# Designing a nanobody against a peptidase S24/S26 domain

The target is a peptidase S24/S26A/S26B/S26C domain-containing protein, or possibly one domain of it.

Target sequence: MIGDEYTTREVFVDRDYSYDIATWIKGNSMEPTYLNGEVALIRETGFDYDGAVYALVCNGESFIKKVYREATGIRLVSINPTIPDRFFSYEEEPKIIGKVIGHFMPIE

Starting nanobody, numbered sequentially along the chain: QVQLVESGGGLVQPGGRLRLSCAASGFLFSIYKMQWYRQSPGTERELVAAIRPGSGRTDYGDSVKGRFTISRDNAKTTVYLEMNSLKPEDTATYYCSAKSLSNEYWGRGTQVTVSS

Structure prediction before any mutation:
């Protein structure tokens, strides 16, 4: 659980520190759950099941989205319903980095 | 004003040891994967070692496994490379790198020379 007592250089997420890489969340596609400017914390677990929030890269771009595996590729679904789905075929070689296990707004 | 400043390089005999340090400032160090790369003249940079934020999981290049150890100290915003059993083929400029999925920062490098 990310709390609003984050005032140090350390990061606490869900009492589990087992994340492997981080990224900044840009834009509003995962609102209201994930906000622009937050840090997302990612465990490199591969793809477990449909509908979880993953970090992935494809065609030089990175994404934080709900991911659904389909017969010919993956569908990326935003939490914000105003943002259309995105699809990548398996031939485009999308790379699932891992599952998002936490997020927080950094204190400046 | 992100900075990564490597130190601890130098000239050492084969079989010797060195400890490299990389002092970081200007960014949220604790959430970055920290890495050491090296490059000899005429070659591409190659990954030497990496240490994850959070989990602390490490990876090593095949040629250095068992001889080199990466570690980090988030309170000092510093990453280290302990280099043991050094060989002439370890001669290179060693670069510190900080990586997230959003960005990557690089230091200017420190020279390690292993001379027989």
């Amino acid at each position: 659980m990310i709390g609003d007592e984050y005032t140090t250089r350390e990061v606490f997420v869900d009492r589990d520190y087992s994340y492997d890489i981080a990224t900044w969340i840009k834009g509003n596609s995962m609102e209201p759950t994930y906000l622009n400017g937050e840090v997302a914390l990612i465990r490199e677990t591969g793809f477990d099941y449909d509908g979880a929030v993953y970090a992935l890269v494809c065609n030089g771009e990175s994404f934080i989205k709900k991911v659904y595996r389909e017969a010919t590729g993956i569908r990326l679904v935003s939490i914000n319903p105003t943002i259309p789905d995105r699809f990548f075929s398996y031939e485009e070689e999308p790379k699932i980095i891992g599952k998002v296990i936490g997020h927080f707004m950094p204190i400046e | 004003q992100v900075q990564l400043v490597e130190s601890g390089g130098g000239l050492v005999q084969p079989g010797g040891r060195l400890r490299l340090s990389c002092a970081a400032s200007g960014f949220l160090f604790s959430i970055y994967k920290m890495q050491w790369y090296r490059q000899s003249p005429g070659t591409e940079r190659e990954l030497v070692a990496a240490i994850r934020p959070g989990s602390g999981r490490t990876d090593y290049g095949d040629s250095v496994k068992g001889r080199f150890t990466i570690s980090r100290d988030n309170a000092k915003t510093t990453v280290y490379l302990e280099m043991n059993s050094l060989k002439p083929e370890d001669t290179a400029t060693y670069y510190c790198s900080a990586k997230s999925l959003s960005n990557e920062y690089w230091g200017r490098g420190t020279q390690v020379t292993v001379s027989s």

Every structure and binding verdict here is computed, and none is measured.

## The CDR2 loop and its neighbours

Q: If the binder carried S55M in CDR2, would its predicted binding get stronger?

A: No, it would weaken sharply. In the parent sequence, the best design so far, S55 pairs its backbone with target Y17 and Y19, rests against target S18 and hydrogen-bonds to target D20. The mutant cannot be placed reliably on the target. Methionine has no hydroxyl to offer an aspartate, and this parent may depend on that bond.

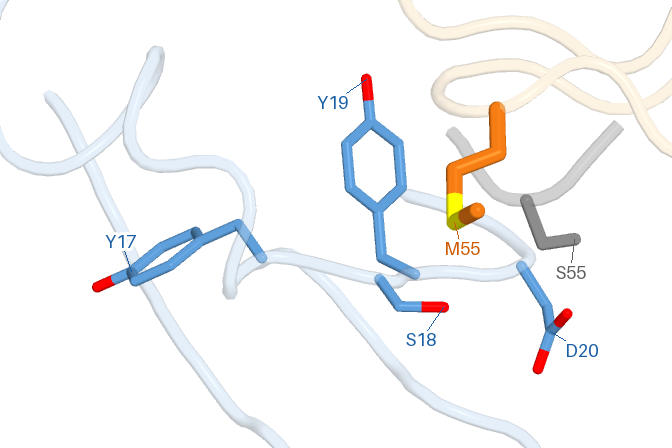
Binder S55M beside target Y17, S18, Y19 and D20, with the old side chain gray, the new one orange and target residues blue. Throughout, dashed lines are the polar contacts of just the one model drawn; the text follows the consensus of the predictions, so the two can differ.

Q: Is S55Y, together with K99P in CDR3, positive, negative or null for predicted affinity?

A: Strongly negative, most likely. Binder K99 only grazes target I21, whereas S55 is closely engaged, and the mutant has no dependable bound structure. Tyrosine holds its hydroxyl much farther out than serine does, and proline restricts the backbone, so either could be responsible.

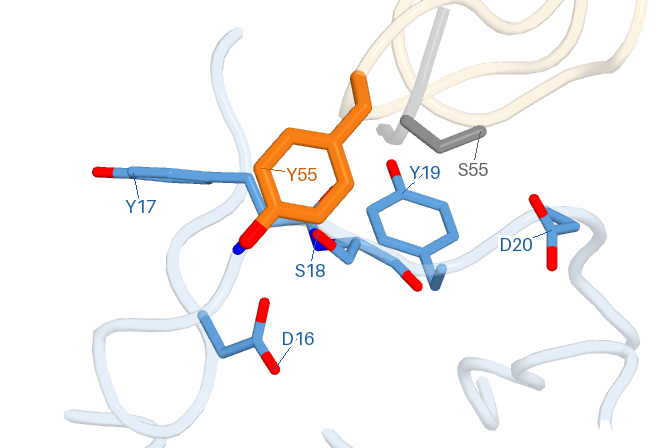
S55Y, overlaid on the earlier design's pose, near target D16 through D20.

Q: Which way does predicted affinity move with Y32R in CDR1 and G54F in CDR2?

A: Steeply downward. In the parent sequence, Y32 leans on target W24, and G54 brushes target Y17 and Y19. No convincing complex emerges for the mutant. Arginine gives up an aromatic pairing, while phenylalanine adds bulk where there was no side chain, and their effects cannot be separated.

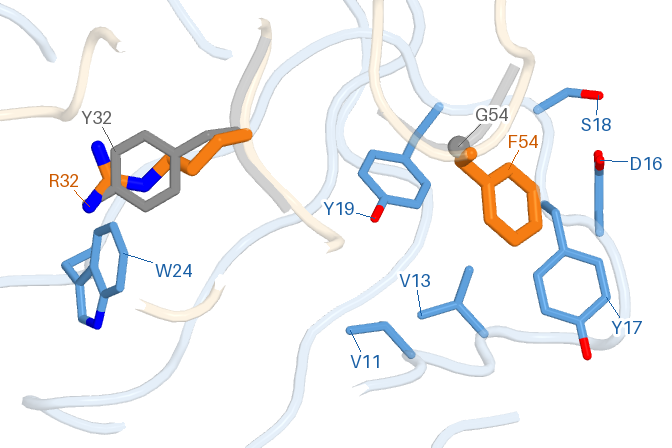
G54F and Y32R, overlaid on the earlier design's pose, with target residues including Y17, Y19 and W24.

## Positions 27 and 55

Q: Would you estimate that F27K in CDR1 improves, impairs or maintains binding?

A: It likely improves predicted binding. F27 has no lasting contact with the target, but lysine lies against target E108 and forms a salt bridge with it. Binder L28 also gains contact with target W24 and P106, while S55 lets go of target S18 and S102 loses its bond to the target's W24 backbone. Putting a positive charge within reach of an acid plausibly outweighs those losses. This mutant becomes the parent sequence.

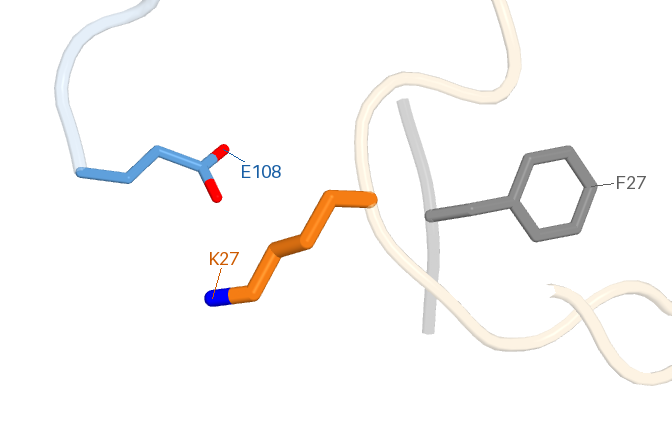
F27K next to target E108.

Q: If this new parent carried S55L, would its predicted binding get stronger?

A: No, it would become much weaker. Here S55 still pairs with the backbone of target Y19 and hydrogen-bonds to target D20. With leucine, the model finds no trustworthy arrangement. As with methionine, losing the hydroxyl may matter while the loop is held in this way.

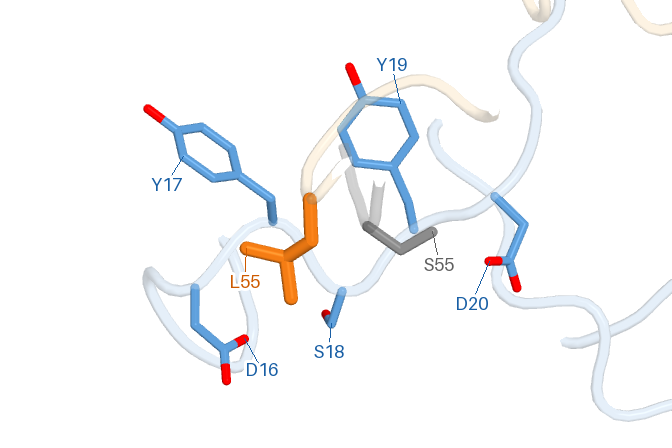
S55L, overlaid on the earlier design's pose, near target D16 through D20.

Q: How does S55Y alone rate for predicted affinity: positive, negative or null?

A: Very negative, most likely. The serine's bonds to target Y19 and D20 give way to an uncertain placement of the whole binder. Tyrosine therefore needs no help from K99P to do harm in this parent. A hydroxyl at the end of a large ring seems a poor stand-in for serine's.

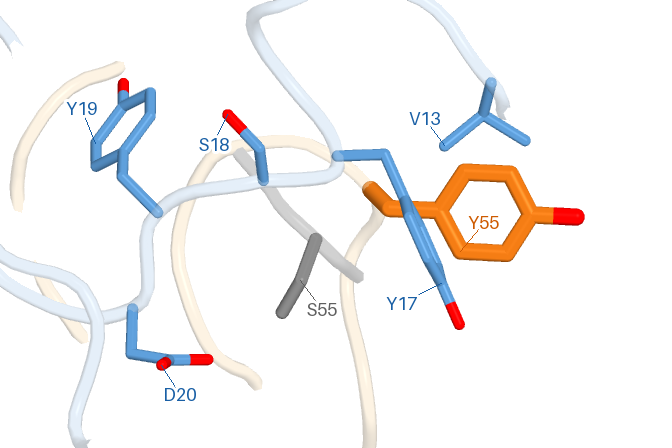
S55Y with target V13 and Y17 through D20.

Q: In which direction does K27R move the predicted affinity?

A: Nowhere much; it stays about level. Arginine remains against target E108 but trades lysine's salt bridge for a hydrogen bond to that residue's backbone. Either long, basic side chain appears to suit this spot. The parent sequence keeps K27.

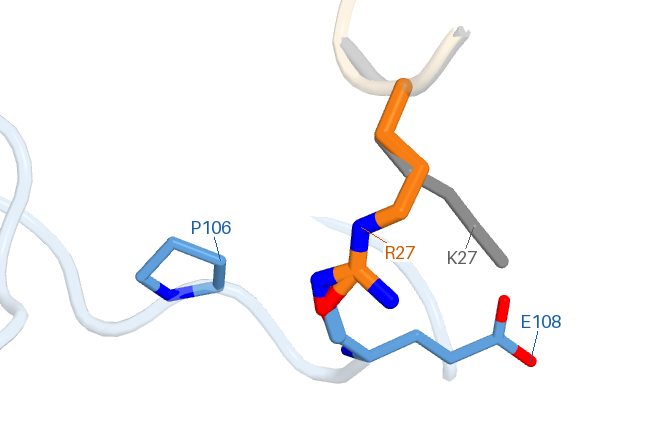
K27R near target P106 and E108.

## Across the three loops

Q: Does L28F in CDR1, combined with R52S in CDR2, improve, impair or maintain binding?

A: It likely impairs predicted binding. F28 touches target W24 and P106 just as leucine does. S52 stays against target D20 but lacks the arginine's salt bridge to target E44, while binder S55 gains a hydrogen bond to the target's Y19 backbone. The lost charge pair is the more obvious suspect, though neither replacement is tested alone.

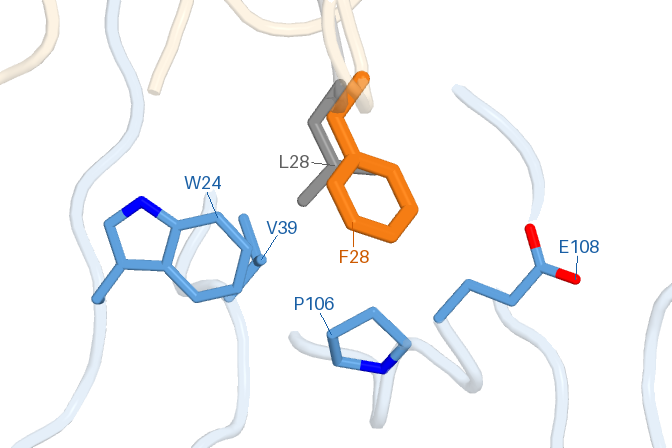
L28F among target W24, V39, P106 and E108.

Q: If the binder carried R52Y and S55P, would it be predicted to bind more tightly?

A: No, far more weakly. The mutant settles into no credible binding position. Tyrosine cannot reproduce the salt bridge from R52 to target E44, and proline has neither a backbone NH nor a hydroxyl to continue the bonding of S55 with target Y19 and D20. Either change might unseat CDR2.

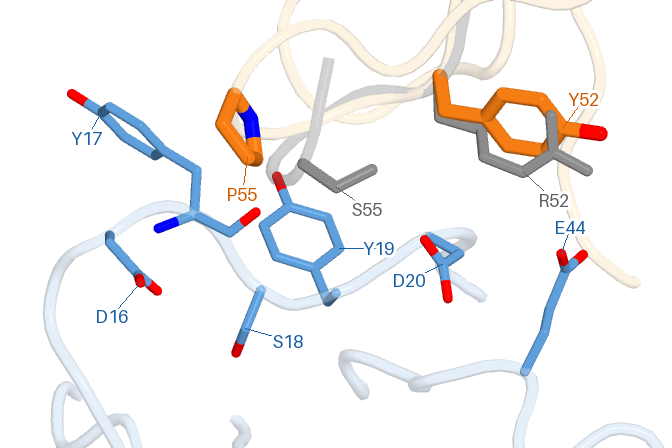
S55P and R52Y, overlaid on the earlier design's pose, near target D16 through D20 and E44.

Q: Is Y32L, with S102G in CDR3, positive, negative or null for predicted affinity?

A: Heavily negative, most likely. L32 does not maintain the tyrosine's contact with target W24, and G102 drops the serine's hydrogen bond to target T23. Binder L101 gains a backbone hydrogen bond to T23, apparently too little to compensate. The lost aromatic contact, a more flexible CDR3, or both could explain the decline.

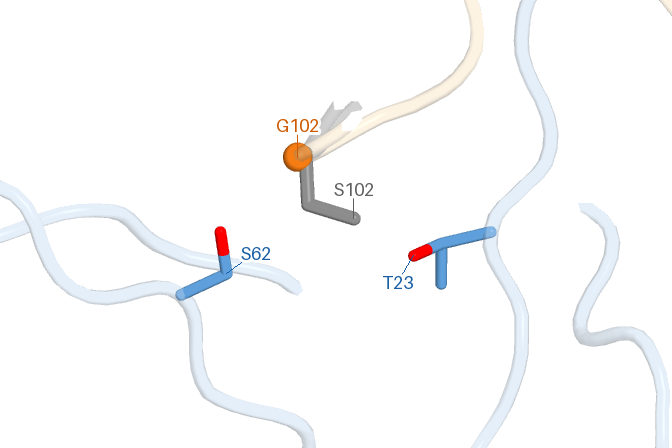
S102G beside target T23 and S62.

Q: Where does predicted affinity go with L101Y in CDR3?

A: A long way downward. L101 pairs its backbone with target A22 and nestles against target T23, V57, S62 and I97. Tyrosine keeps most of this, exchanging S62 for target I21, and binder S30 gains a backbone bond to target Y19. However, binder L28 loses target W24, and binder R57 loses its salt bridge to target D20. The local contacts hardly explain so large a drop, but the bigger ring may shift the whole binder.

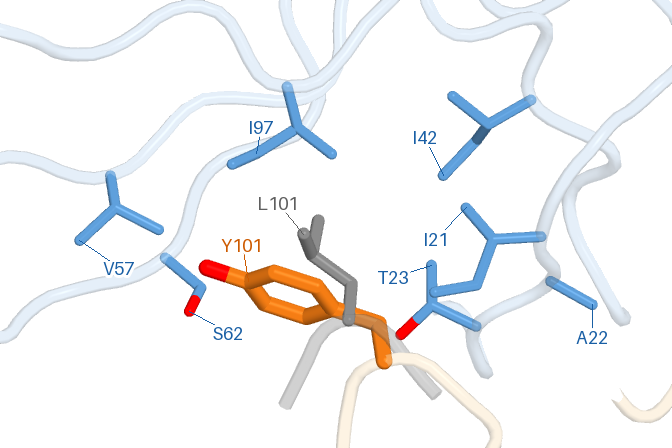
L101Y among target residues including I21, A22, T23, V57 and I97.

Q: What is your estimate for K33R in CDR1 with S102V: improved, impaired or maintained binding?

A: Likely improved, by prediction. K33 makes no consistent contact, whereas R33 forms a salt bridge with target E44 and hydrogen-bonds to the target's D20 backbone. V102 gives up the hydrogen bond to target T23 and only skims T23 and target S62. Binder R52 takes over the D20 salt bridge from R57, and L28 picks up target Y6.

Arginine's longer reach and broad hydrogen-bonding tip are a plausible source of the gain, although the pair is not separated. The serine's bond at position 102 looks dispensable here. Both replacements enter the parent sequence.

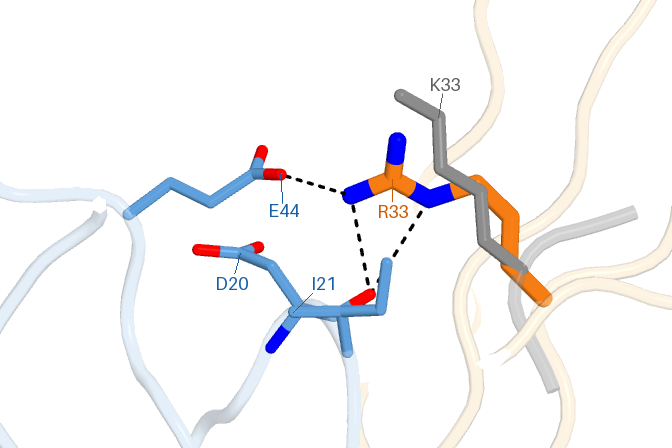
K33R with target D20, I21 and E44.

## Positions 30, 53, 55 and 101

Q: If the binder now carried S30R in CDR1 and S55L, would its predicted binding get stronger?

A: Yes, it would. S30 makes only glancing contact with target Y6 and Y19, but R30 bridges to target D14 and E108 and lies against target F104. L55 spreads over target D16, Y17 and S18, pairing its backbone with Y17. Binder R57 regains its salt bridge to target D20, while L28 leaves target Y6.

Recall that S55L alone is very damaging in an earlier parent, where the serine bonds to target Y19 and D20. In the present parent, S55 merely touches target S18, so there may be less to lose, and R30 may supply a further anchor. Both replacements are carried forward.

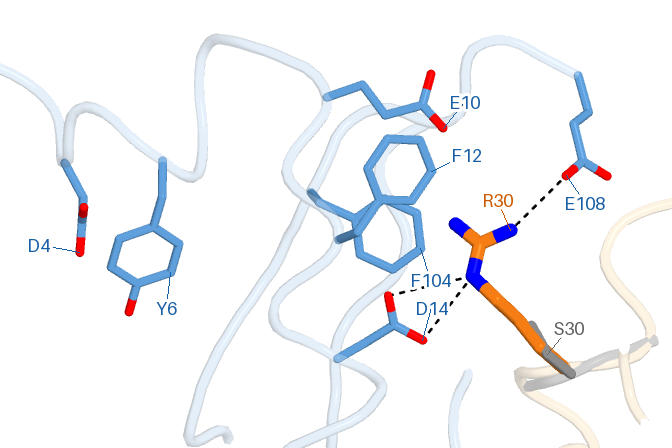
S30R among target residues including Y6, D14, F104 and E108.

Q: How would you rate R30E for predicted affinity: positive, negative or null?

A: Severely negative, most likely. Glutamate loses the links to target D14, E108 and F104, and only brushes target I2 and Y19. Binder L55 also loses its backbone pairing with target Y17. This single replacement shows that position 30 matters, probably because the acids that attract arginine repel glutamate.

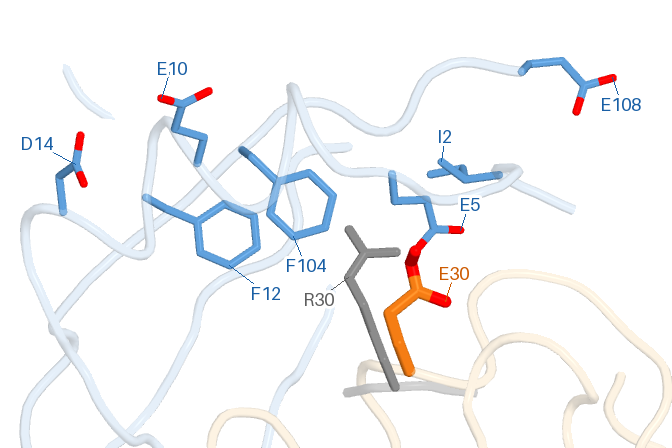
R30E with target residues including I2, D14, F104 and E108.

Q: Which direction does predicted affinity take with R30K and L101W?

A: Sharply downward. The mutant yields no reliable complex. Lysine keeps the charge of R30 but may not span target D14 and E108 as arginine does. Tryptophan is much larger than L101, which fits against target T23 and I97. Crowding there would agree with the L101Y result, but lysine's share is unknown.

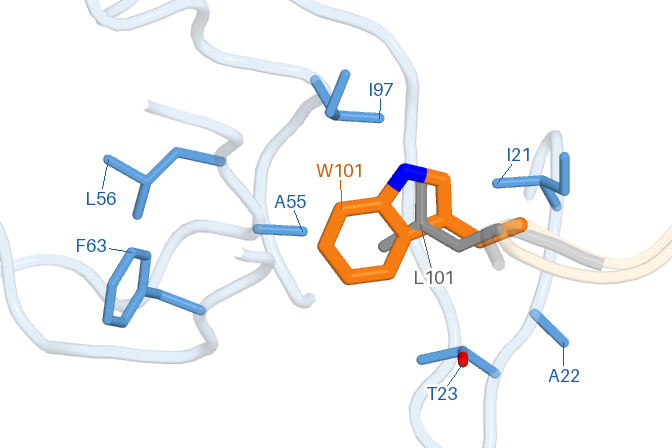
L101W among target residues including I21, A22, T23 and I97.

Q: Should we expect L55K to improve, impair or maintain binding?

A: It likely maintains predicted binding. Lysine keeps the contacts with target D16 and Y17 and the backbone pairing with Y17, loses target S18, and adds a backbone bond to target R15. In this setting, position 55 seems to work largely through its main chain, leaving some freedom in the side chain. The parent sequence retains L55.

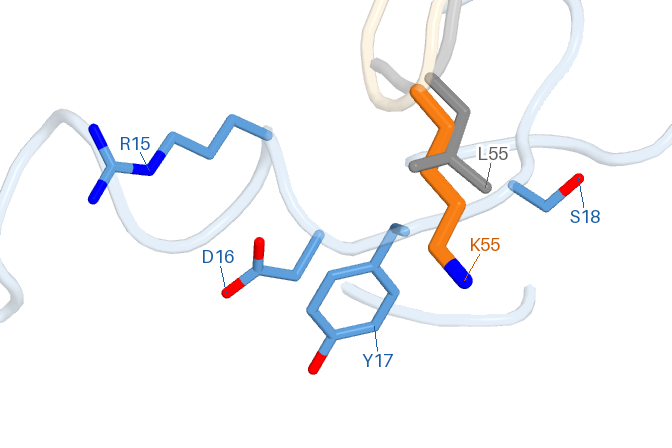
L55K alongside target R15, D16, Y17 and S18.

Q: If the binder carried P53I in CDR2, would its predicted binding get stronger?

A: No, it would weaken greatly. P53 sits against target Y19 and D20, and with isoleucine the binder's placement becomes uncertain. Both residues are nonpolar, so proline's compact ring and its hold on the loop's shape are probably what count.

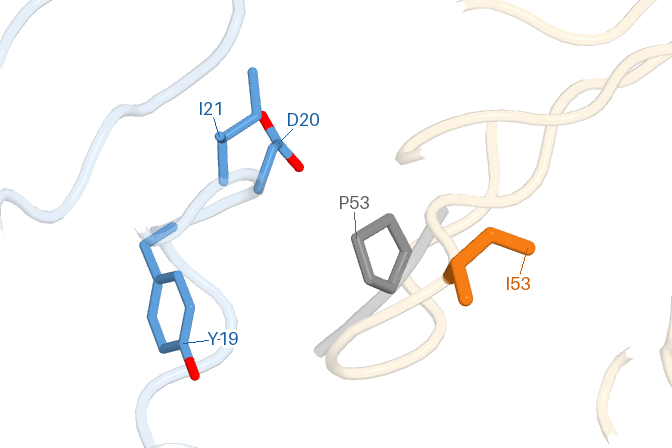
P53I beside target Y19, D20 and I21.

## What this target wants from a binder

The best design carries F27K, S30R, K33R, S55L and S102V. Its interface is modelled with confidence, and it is predicted to bind far better than the starting nanobody.

Best sequence: QVQLVESGGGLVQPGGRLRLSCAASGKLFRIYRMQWYRQSPGTERELVAAIRPGLGRTDYGDSVKGRFTISRDNAKTTVYLEMNSLKPEDTATYYCSAKSLVNEYWGRGTQVTVSS

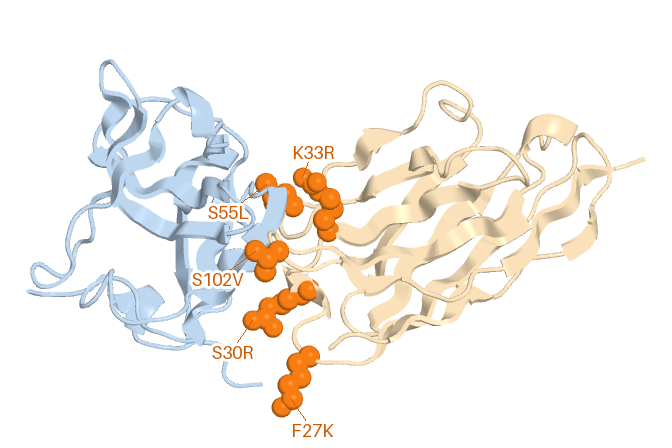
The whole final complex, with the target pale blue, the binder pale orange and side chains that differ from the start as orange spheres.

The predictions favor basic side chains facing the target's acids. Binder position 27 takes lysine or arginine beside target E108. Arginine is favored at 30 for target D14 and E108, and at 33 for target E44. Binder R52 and R57 meet target D20.

They also favor keeping the nonpolar contacts. Binder L28 and Y32 rest on target W24, and I31, never varied, contacts target A22, W24, V39 and F104. Proline suits binder position 53, against target Y19 and D20. Leucine suits 101, where it touches target T23 and I97 and pairs its backbone with target A22.

Binder position 55 depends on its setting. Serine is preferred while it bonds to target D20, but leucine or lysine serves once R30, R33 and V102 are present.

The predictions argue against an acid at binder position 30, a large aromatic at 101 and isoleucine at 53. Replacing Y32 or R52 also looks risky, though that evidence comes only from paired replacements.